User: Which surface of the target, an anti-sigma factor antagonist from Eubacteriales, does this minibinder cover?

Target: MLLKKDRRGSGLGSLEIKKQRNILIVSIYGEFDLSAADYCRRDIDQKMREYGAKHILFDLDGVTFIDSSGLGVILGRYRKVTEQGGKVAISNASPKILRILELAGLSRLISIYPDASNALRQLA

Starting binder: NLKELKKFFRSIAKELLRTAKKIKSSGDDGDDDGDALEDAAFLLSLILKNAKAKIAEEEEKEKKKQ

Structure prediction before any mutation:
């Protein structure tokens, strides 16, 4: 399922999940909203178990829109990961997306970096 | 007013979390609805905490001006 597109079409572009060391890198493209939330939640949780990762990096470079459902997916994974002693980071949020993260309060909980390289260094 | 509004949304967050726990405990493991409700409850709680922190910051600013 690494490169398969969501069959929904114009909303979610794709979800890509890979592992680098103990870090699960979750790349989201398109709209991160109610239509994508259940799929993203399931696939992230499955890959965390399958790969045995400890940390998560959410790469939001491709995200054009996020709502409360998408924010919930991020927060829920943050709570699960930190309960197990892991860390969560966000990278590449556009100014629009960053403002939403700040308004919701996620920026107080989760470190946000301008690019993935910075985030990966801090998670290691 | 803002105080009453925060109490109202806080009670909604508690109800969402309680409902999510019932759904998950009914033996429907991996139920998307239960997971979504739990995530929603935690998000609402976070938003309320963040709003409270911002109000406290504004109150500190007002004290310094006086």
């Amino acid at each position: 399922m690494l490169l398969k597109k969501d069959r929904r079409g114009s909303g979610l572009g794709s979800l890509e999940i890979k592992k680098q060391r103990n870090i699960l890198i979750v790349s989201i493209y398109g709209e991160f909203d109610l239509s994508a939330a259940d799929y993203c939640r399931r696939d992230i949780d499955q890959k965390m178990r399958e790969y045995g990762a400890k940390h998560i990096l959410f790469d939001l470079d491709g995200v054009t829109f996020i709502d409360s459902s998408g924010l919930g997916v991020i927060l829920g994974r943050y709570r699960k990961v930190t309960e197990q002693g892991g860390k969560v980071a966000i990278s590449n949020a556009s100014p629009k997306i960053l403002r939403i993260l700040e308004l919701a309060g996620l920026s107080r909980l989760i470190s946000i970096y301008p690019d993935a390289s910075n985030a990966l260094r801090q998670l290691a | 007013n803002l105080k009453e509004l925060k109490k109202f949304f806080r009670s909604i967050a508690k109800e969402l979390l309680r409902t999510a726990k019932k759904i998950k405990s009914s033996g429907d493991d991996g139920d998307d609805d239960g997971d979504a409700l739990e995530d929603a409850a935690f998000l609402l709680s976070l938003i309320l905490k963040n709003a409270k922190a911002k109000i406290a910051e504004e109150e500190e600013k007002e004290k310094k001006k006086q």

Reply: The binder's second helix lies across a leucine-rich helical patch bordered by arginines. The structures and binding effects described here are all computed predictions, and none is an experimental measurement.

User: With that binder as the baseline, what does changing its aspartate 32 to phenylalanine do?

Reply: It is predicted to weaken binding. Binder Asp32, in the second helix, forms a salt bridge with target Arg42, despite lying near target Asp38. Phenylalanine cannot pair charges, which may explain the loss, but the variant's placement is too uncertain to read its contacts.

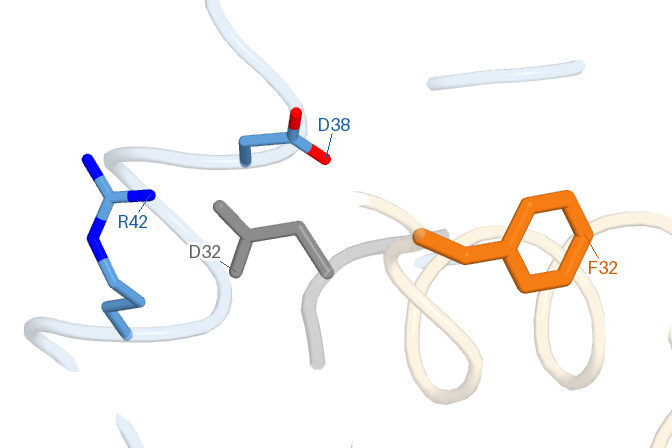
Aspartate 32 (gray) to phenylalanine (orange), overlaid on the earlier pose, with target Asp38 and Arg42 (blue). Throughout, dashed lines are the polar contacts of just the one model drawn; some don't hold up in repeat predictions, and the text doesn't count them.

User: What about isoleucine 47 to tryptophan, further along that helix?

Reply: Predicted binding weakens, so isoleucine stays. Both side chains rest against target Ala104, and tryptophan adds a hydrogen bond to its backbone. However, binder Glu57 loses its salt bridge to target Arg108, perhaps because the bulky ring displaces the helix end.

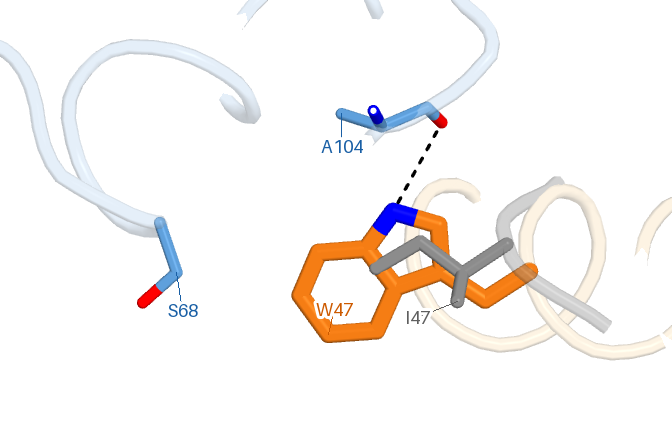
Isoleucine 47 to tryptophan, with target Ser68 and Ala104.

User: And leucine 16 to isoleucine, in the first helix?

Reply: This is predicted to strengthen binding greatly and becomes the baseline. Binder Leu16 has no lasting target contact, whereas Ile16 sits against target Ser68. Binder Lys7 also reaches target Met1, and binder Phe8 meets target Leu2 and Leu3, although the bridge to target Arg108 goes. Branching nearer the backbone may reseat the first helix.

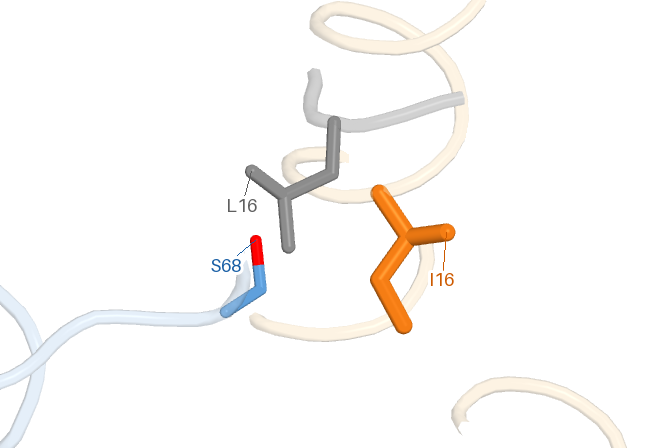
Leucine 16 to isoleucine beside target Ser68, with the old binder overlaid on the new pose.

User: How does isoleucine 47 to valine fare?

Reply: Predicted binding is about the same, and the baseline stands. Valine still touches target Ala104, suggesting that a modest hydrophobic side chain suffices. A new salt bridge between binder Glu38 and target Arg79 brings no evident gain.

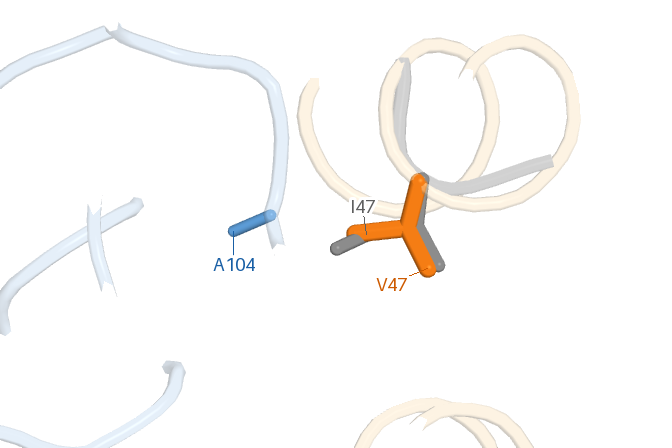
Isoleucine 47 to valine, with target Ala104.

User: What if a trial combines glycine 34 to lysine with asparagine 50 to serine?

Reply: Together they are predicted to strengthen binding, and both second-helix changes carry forward. Binder position 34 has no stable target contact either way. Binder Asn50 hydrogen-bonds to the backbone of target Glu102 and Leu103 and touches Ala104 and Gly105; serine keeps only the Leu103 bond. These contacts do not explain the gain, and neither change can be credited alone.

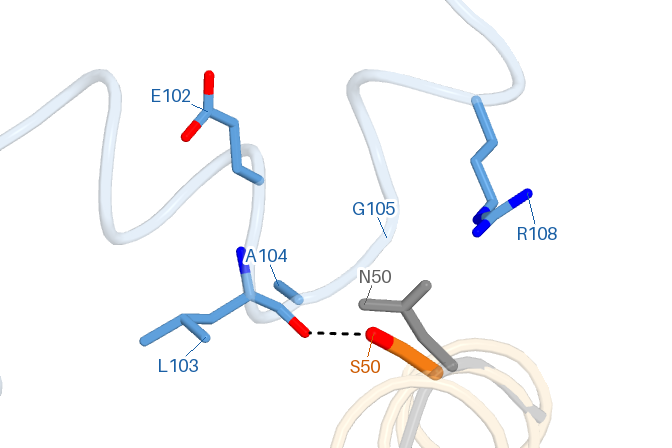
Asparagine 50 to serine, with target Glu102 through Gly105 and Arg108.

User: What does glutamate 15 to lysine do?

Reply: It is predicted to weaken binding sharply. Binder Glu15, in the first helix, hydrogen-bonds to the side chain and backbone of target Ser68. Lysine might seem to suit nearby target Asp67, but it only grazes Leu34, Ser68 and Ser69, and the helix loses contact with target Leu2 and Leu3. Its side chain's inability to accept hydrogen bonds probably matters.

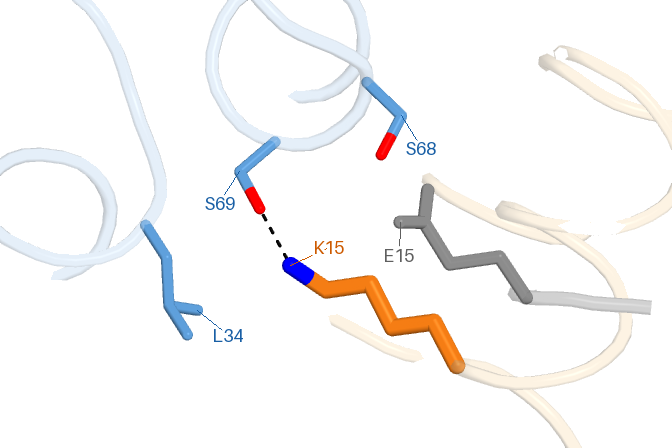
Glutamate 15 to lysine near target Leu34, Ser68 and Ser69, with the old binder overlaid on the new pose.

User: How about isoleucine 12 to arginine with threonine 19 to tryptophan?

Reply: This first-helix pair weakens predicted binding. Binder Arg12 trades contact with target Leu3 for a backbone hydrogen bond with Ser68. Binder Trp19 keeps threonine's contact with target Leu34 and spreads onto Ser68, Ser69 and Gly72. Meanwhile binder Phe8 leaves target Leu2 and Leu3 for Ile100. Disturbed hydrophobic packing may outweigh the additions, though the trial isolates neither change.

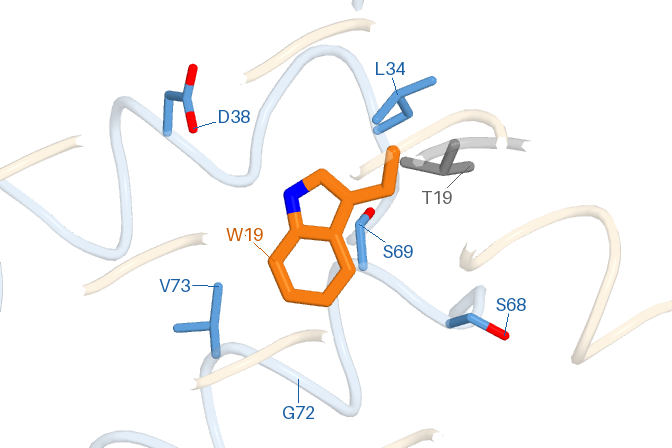
Threonine 19 to tryptophan, with target Leu34, Ser68, Ser69 and Gly72.

User: And aspartate 35 to glutamate, in the second helix?

Reply: Modelled binding holds level, so aspartate stays. Either acid forms salt bridges with target Arg77 and Lys80 while lying near the like-charged Asp45. The longer one gives up contact with target Arg41 at no apparent cost.

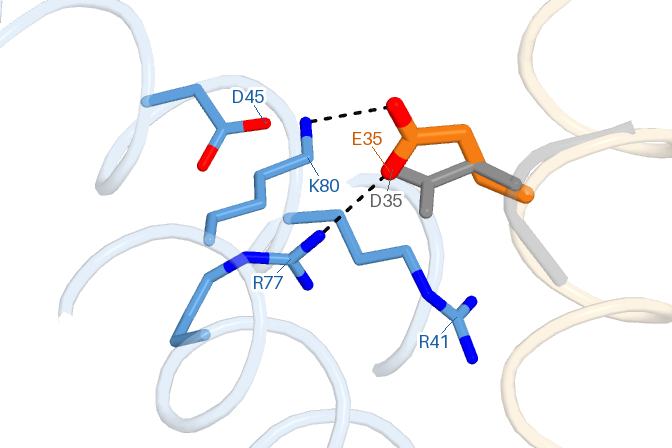
Aspartate 35 to glutamate, with target Arg41, Asp45, Arg77 and Lys80.

User: What comes of leucine 46 to asparagine plus lysine 54 to histidine?

Reply: Weaker binding is predicted. Binder Leu46, in the second helix, nestles among target Leu75, Gly105, Leu106 and Leu109. Asparagine gains hydrogen bonds but loses Leu106 and Leu109. Binder His54 bonds to the backbone of target Glu102, which lysine only brushes, and touches Leu103. Lost hydrophobic packing is a plausible cause, but either change could contribute.

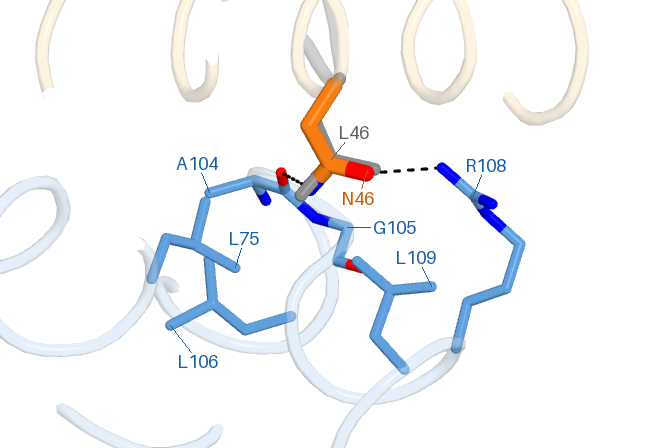
Leucine 46 to asparagine, with target Leu75, Gly105, Leu106, Arg108 and Leu109.

User: And serine 11 to tyrosine alongside aspartate 35 to glutamate?

Reply: Predicted binding hardly moves, and neither is kept. Binder Ser11, in the first helix, skims target Leu3, while tyrosine finds no steady partner. Binder Glu35 again preserves the bridges to target Arg77 and Lys80.

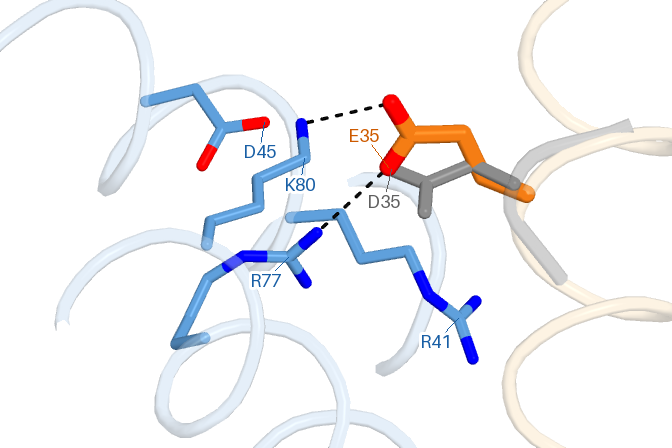
Aspartate 35 to glutamate in the paired trial, with target Arg41, Asp45, Arg77 and Lys80.

User: What about aspartate 35 to alanine?

Reply: Binding is predicted to stay much the same, leaving the baseline in place. Alanine loses the salt bridges and only brushes target Arg41, but it also escapes the like charge of target Asp45. Attraction and repulsion may roughly cancel here.

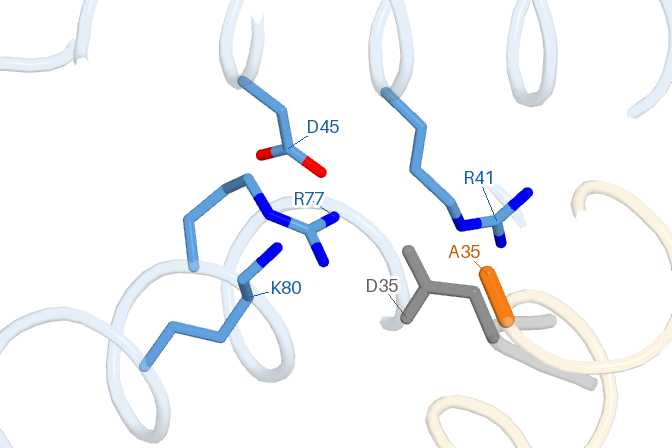
Aspartate 35 to alanine, with target Arg41, Asp45, Arg77 and Lys80.

User: How does glutamate 15 to glutamine compare?

Reply: It leaves predicted binding essentially unchanged and is not adopted. Glutamine retains the hydrogen bonds to target Ser68 and touches Asp67. Taken with the lysine trial, this suggests that those bonds matter more than a negative charge.

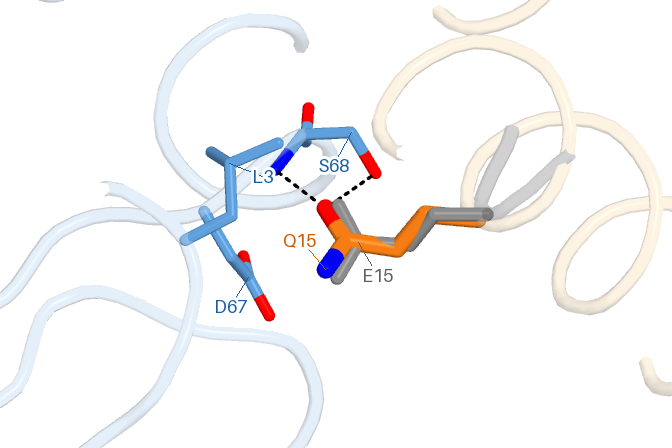
Glutamate 15 to glutamine, with target Leu3, Asp67 and Ser68.

User: What happens with leucine 46 to histidine?

Reply: The change is predicted to weaken binding. Histidine hydrogen-bonds to the backbone of target Ala104 and Gly105 but loses Leu106, and binder Ser50 loses its bond to target Leu103. A polar ring seems a poorer match for these leucines.

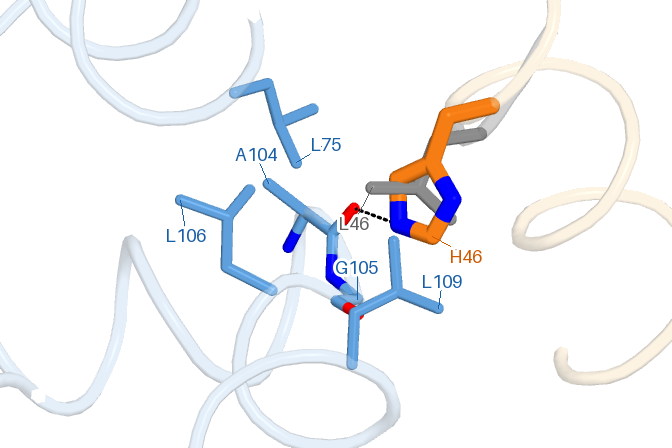
Leucine 46 to histidine, with target Leu75, Ala104, Gly105, Leu106 and Leu109.

User: And threonine 19 to glutamine?

Reply: Modelled binding weakens. Glutamine exchanges threonine's packing against target Leu34 for hydrogen bonds to Ser68 and Ser69. Since the tryptophan variant keeps Leu34 and also fares worse, compactness may matter too, although that trial includes another change.

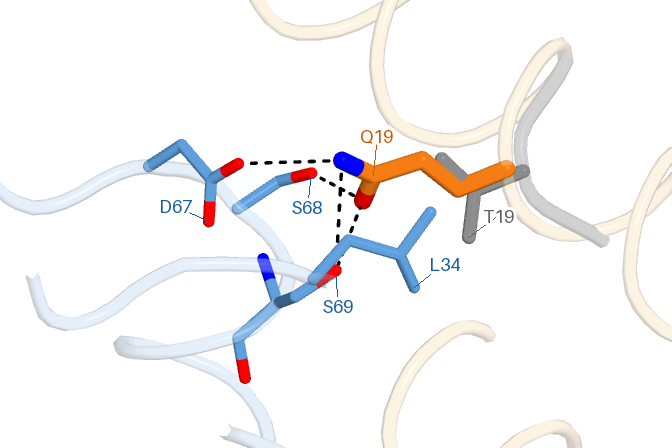
Threonine 19 to glutamine, with target Leu34, Asp67, Ser68 and Ser69.

User: What about leucine 46 to alanine with serine 50 to asparagine?

Reply: The pair is predicted to weaken binding greatly. Binder Ala46 scarcely reaches target Leu75, Ala104 and Leu109, while binder Asn50 regains its bond to the backbone of target Glu102. First-helix contacts also rearrange. An underfilled hydrophobic pocket is a likely cause, but the two changes cannot be separated.

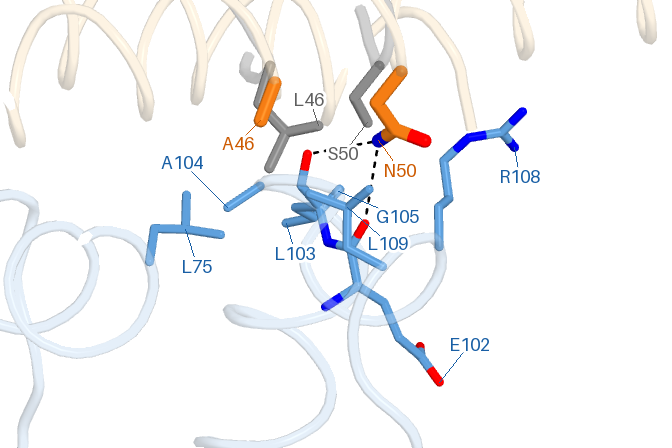
Leucine 46 to alanine and serine 50 to asparagine, with target Leu75, Glu102 through Gly105, Arg108 and Leu109.

User: How do lysine 7 to arginine and phenylalanine 8 to tryptophan fare together?

Reply: Predicted binding is similar, so the baseline stands. Neither residue at binder position 7 holds a steady contact in this comparison. Binder Trp8 keeps phenylalanine's contacts with target Leu2 and Leu103 and swaps Leu3 for Ala104, apparently an even trade.

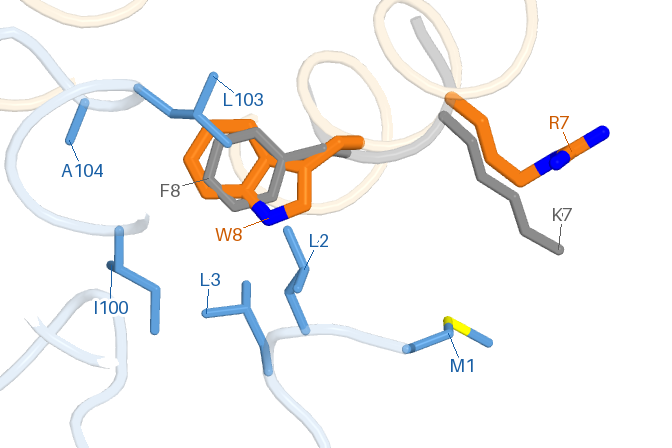
Lysine 7 to arginine and phenylalanine 8 to tryptophan, with target Leu2, Leu3, Leu103 and Ala104.

User: Which design is best overall, and what does this target want?

Reply: The best carries leucine 16 to isoleucine, glycine 34 to lysine and asparagine 50 to serine. It is predicted to bind far more strongly than the start, with a confidently modelled interface.

Final binder: NLKELKKFFRSIAKEILRTAKKIKSSGDDGDDDKDALEDAAFLLSLILKSAKAKIAEEEEKEKKKQ

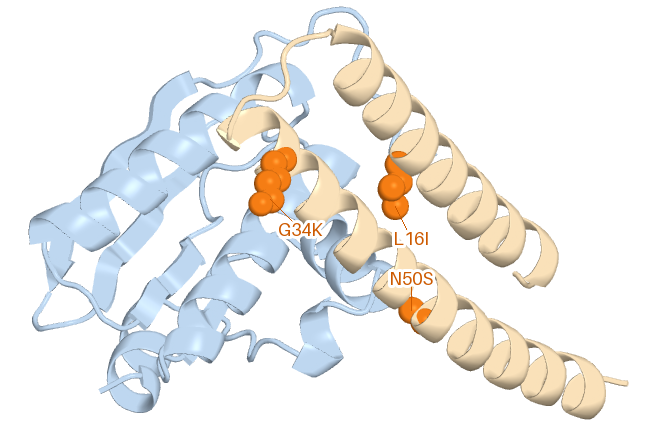
The final complex, with the target pale blue, the binder pale orange and the changed side chains as orange spheres.

On the binder's first helix, the predictions favor isoleucine at 16 and a hydrogen-bonding glutamate or glutamine at 15, both against target Ser68. They also favor a compact threonine at 19 beside target Leu34, and retain an aromatic at 8 and isoleucine at 12 against the target's N-terminal leucines.

On the second helix, they favor leucine at 46 in the hydrophobic pocket, isoleucine or valine at 47, aspartate at 32 facing target Arg42, and Lys34 with Ser50 as a pair. Binder Asp39 bridges to target Arg41 and Arg77, and binder Phe42 and Leu43 cover target Leu75, though no trial varies these three. Binder position 35 is tolerant.

The predictions argue against lysine at binder position 15, aromatic bulk at 32 or 47, longer side chains at 19, and polar or tiny residues at 46. On this surface, extra hydrogen bonds do not appear to repay lost hydrophobic packing.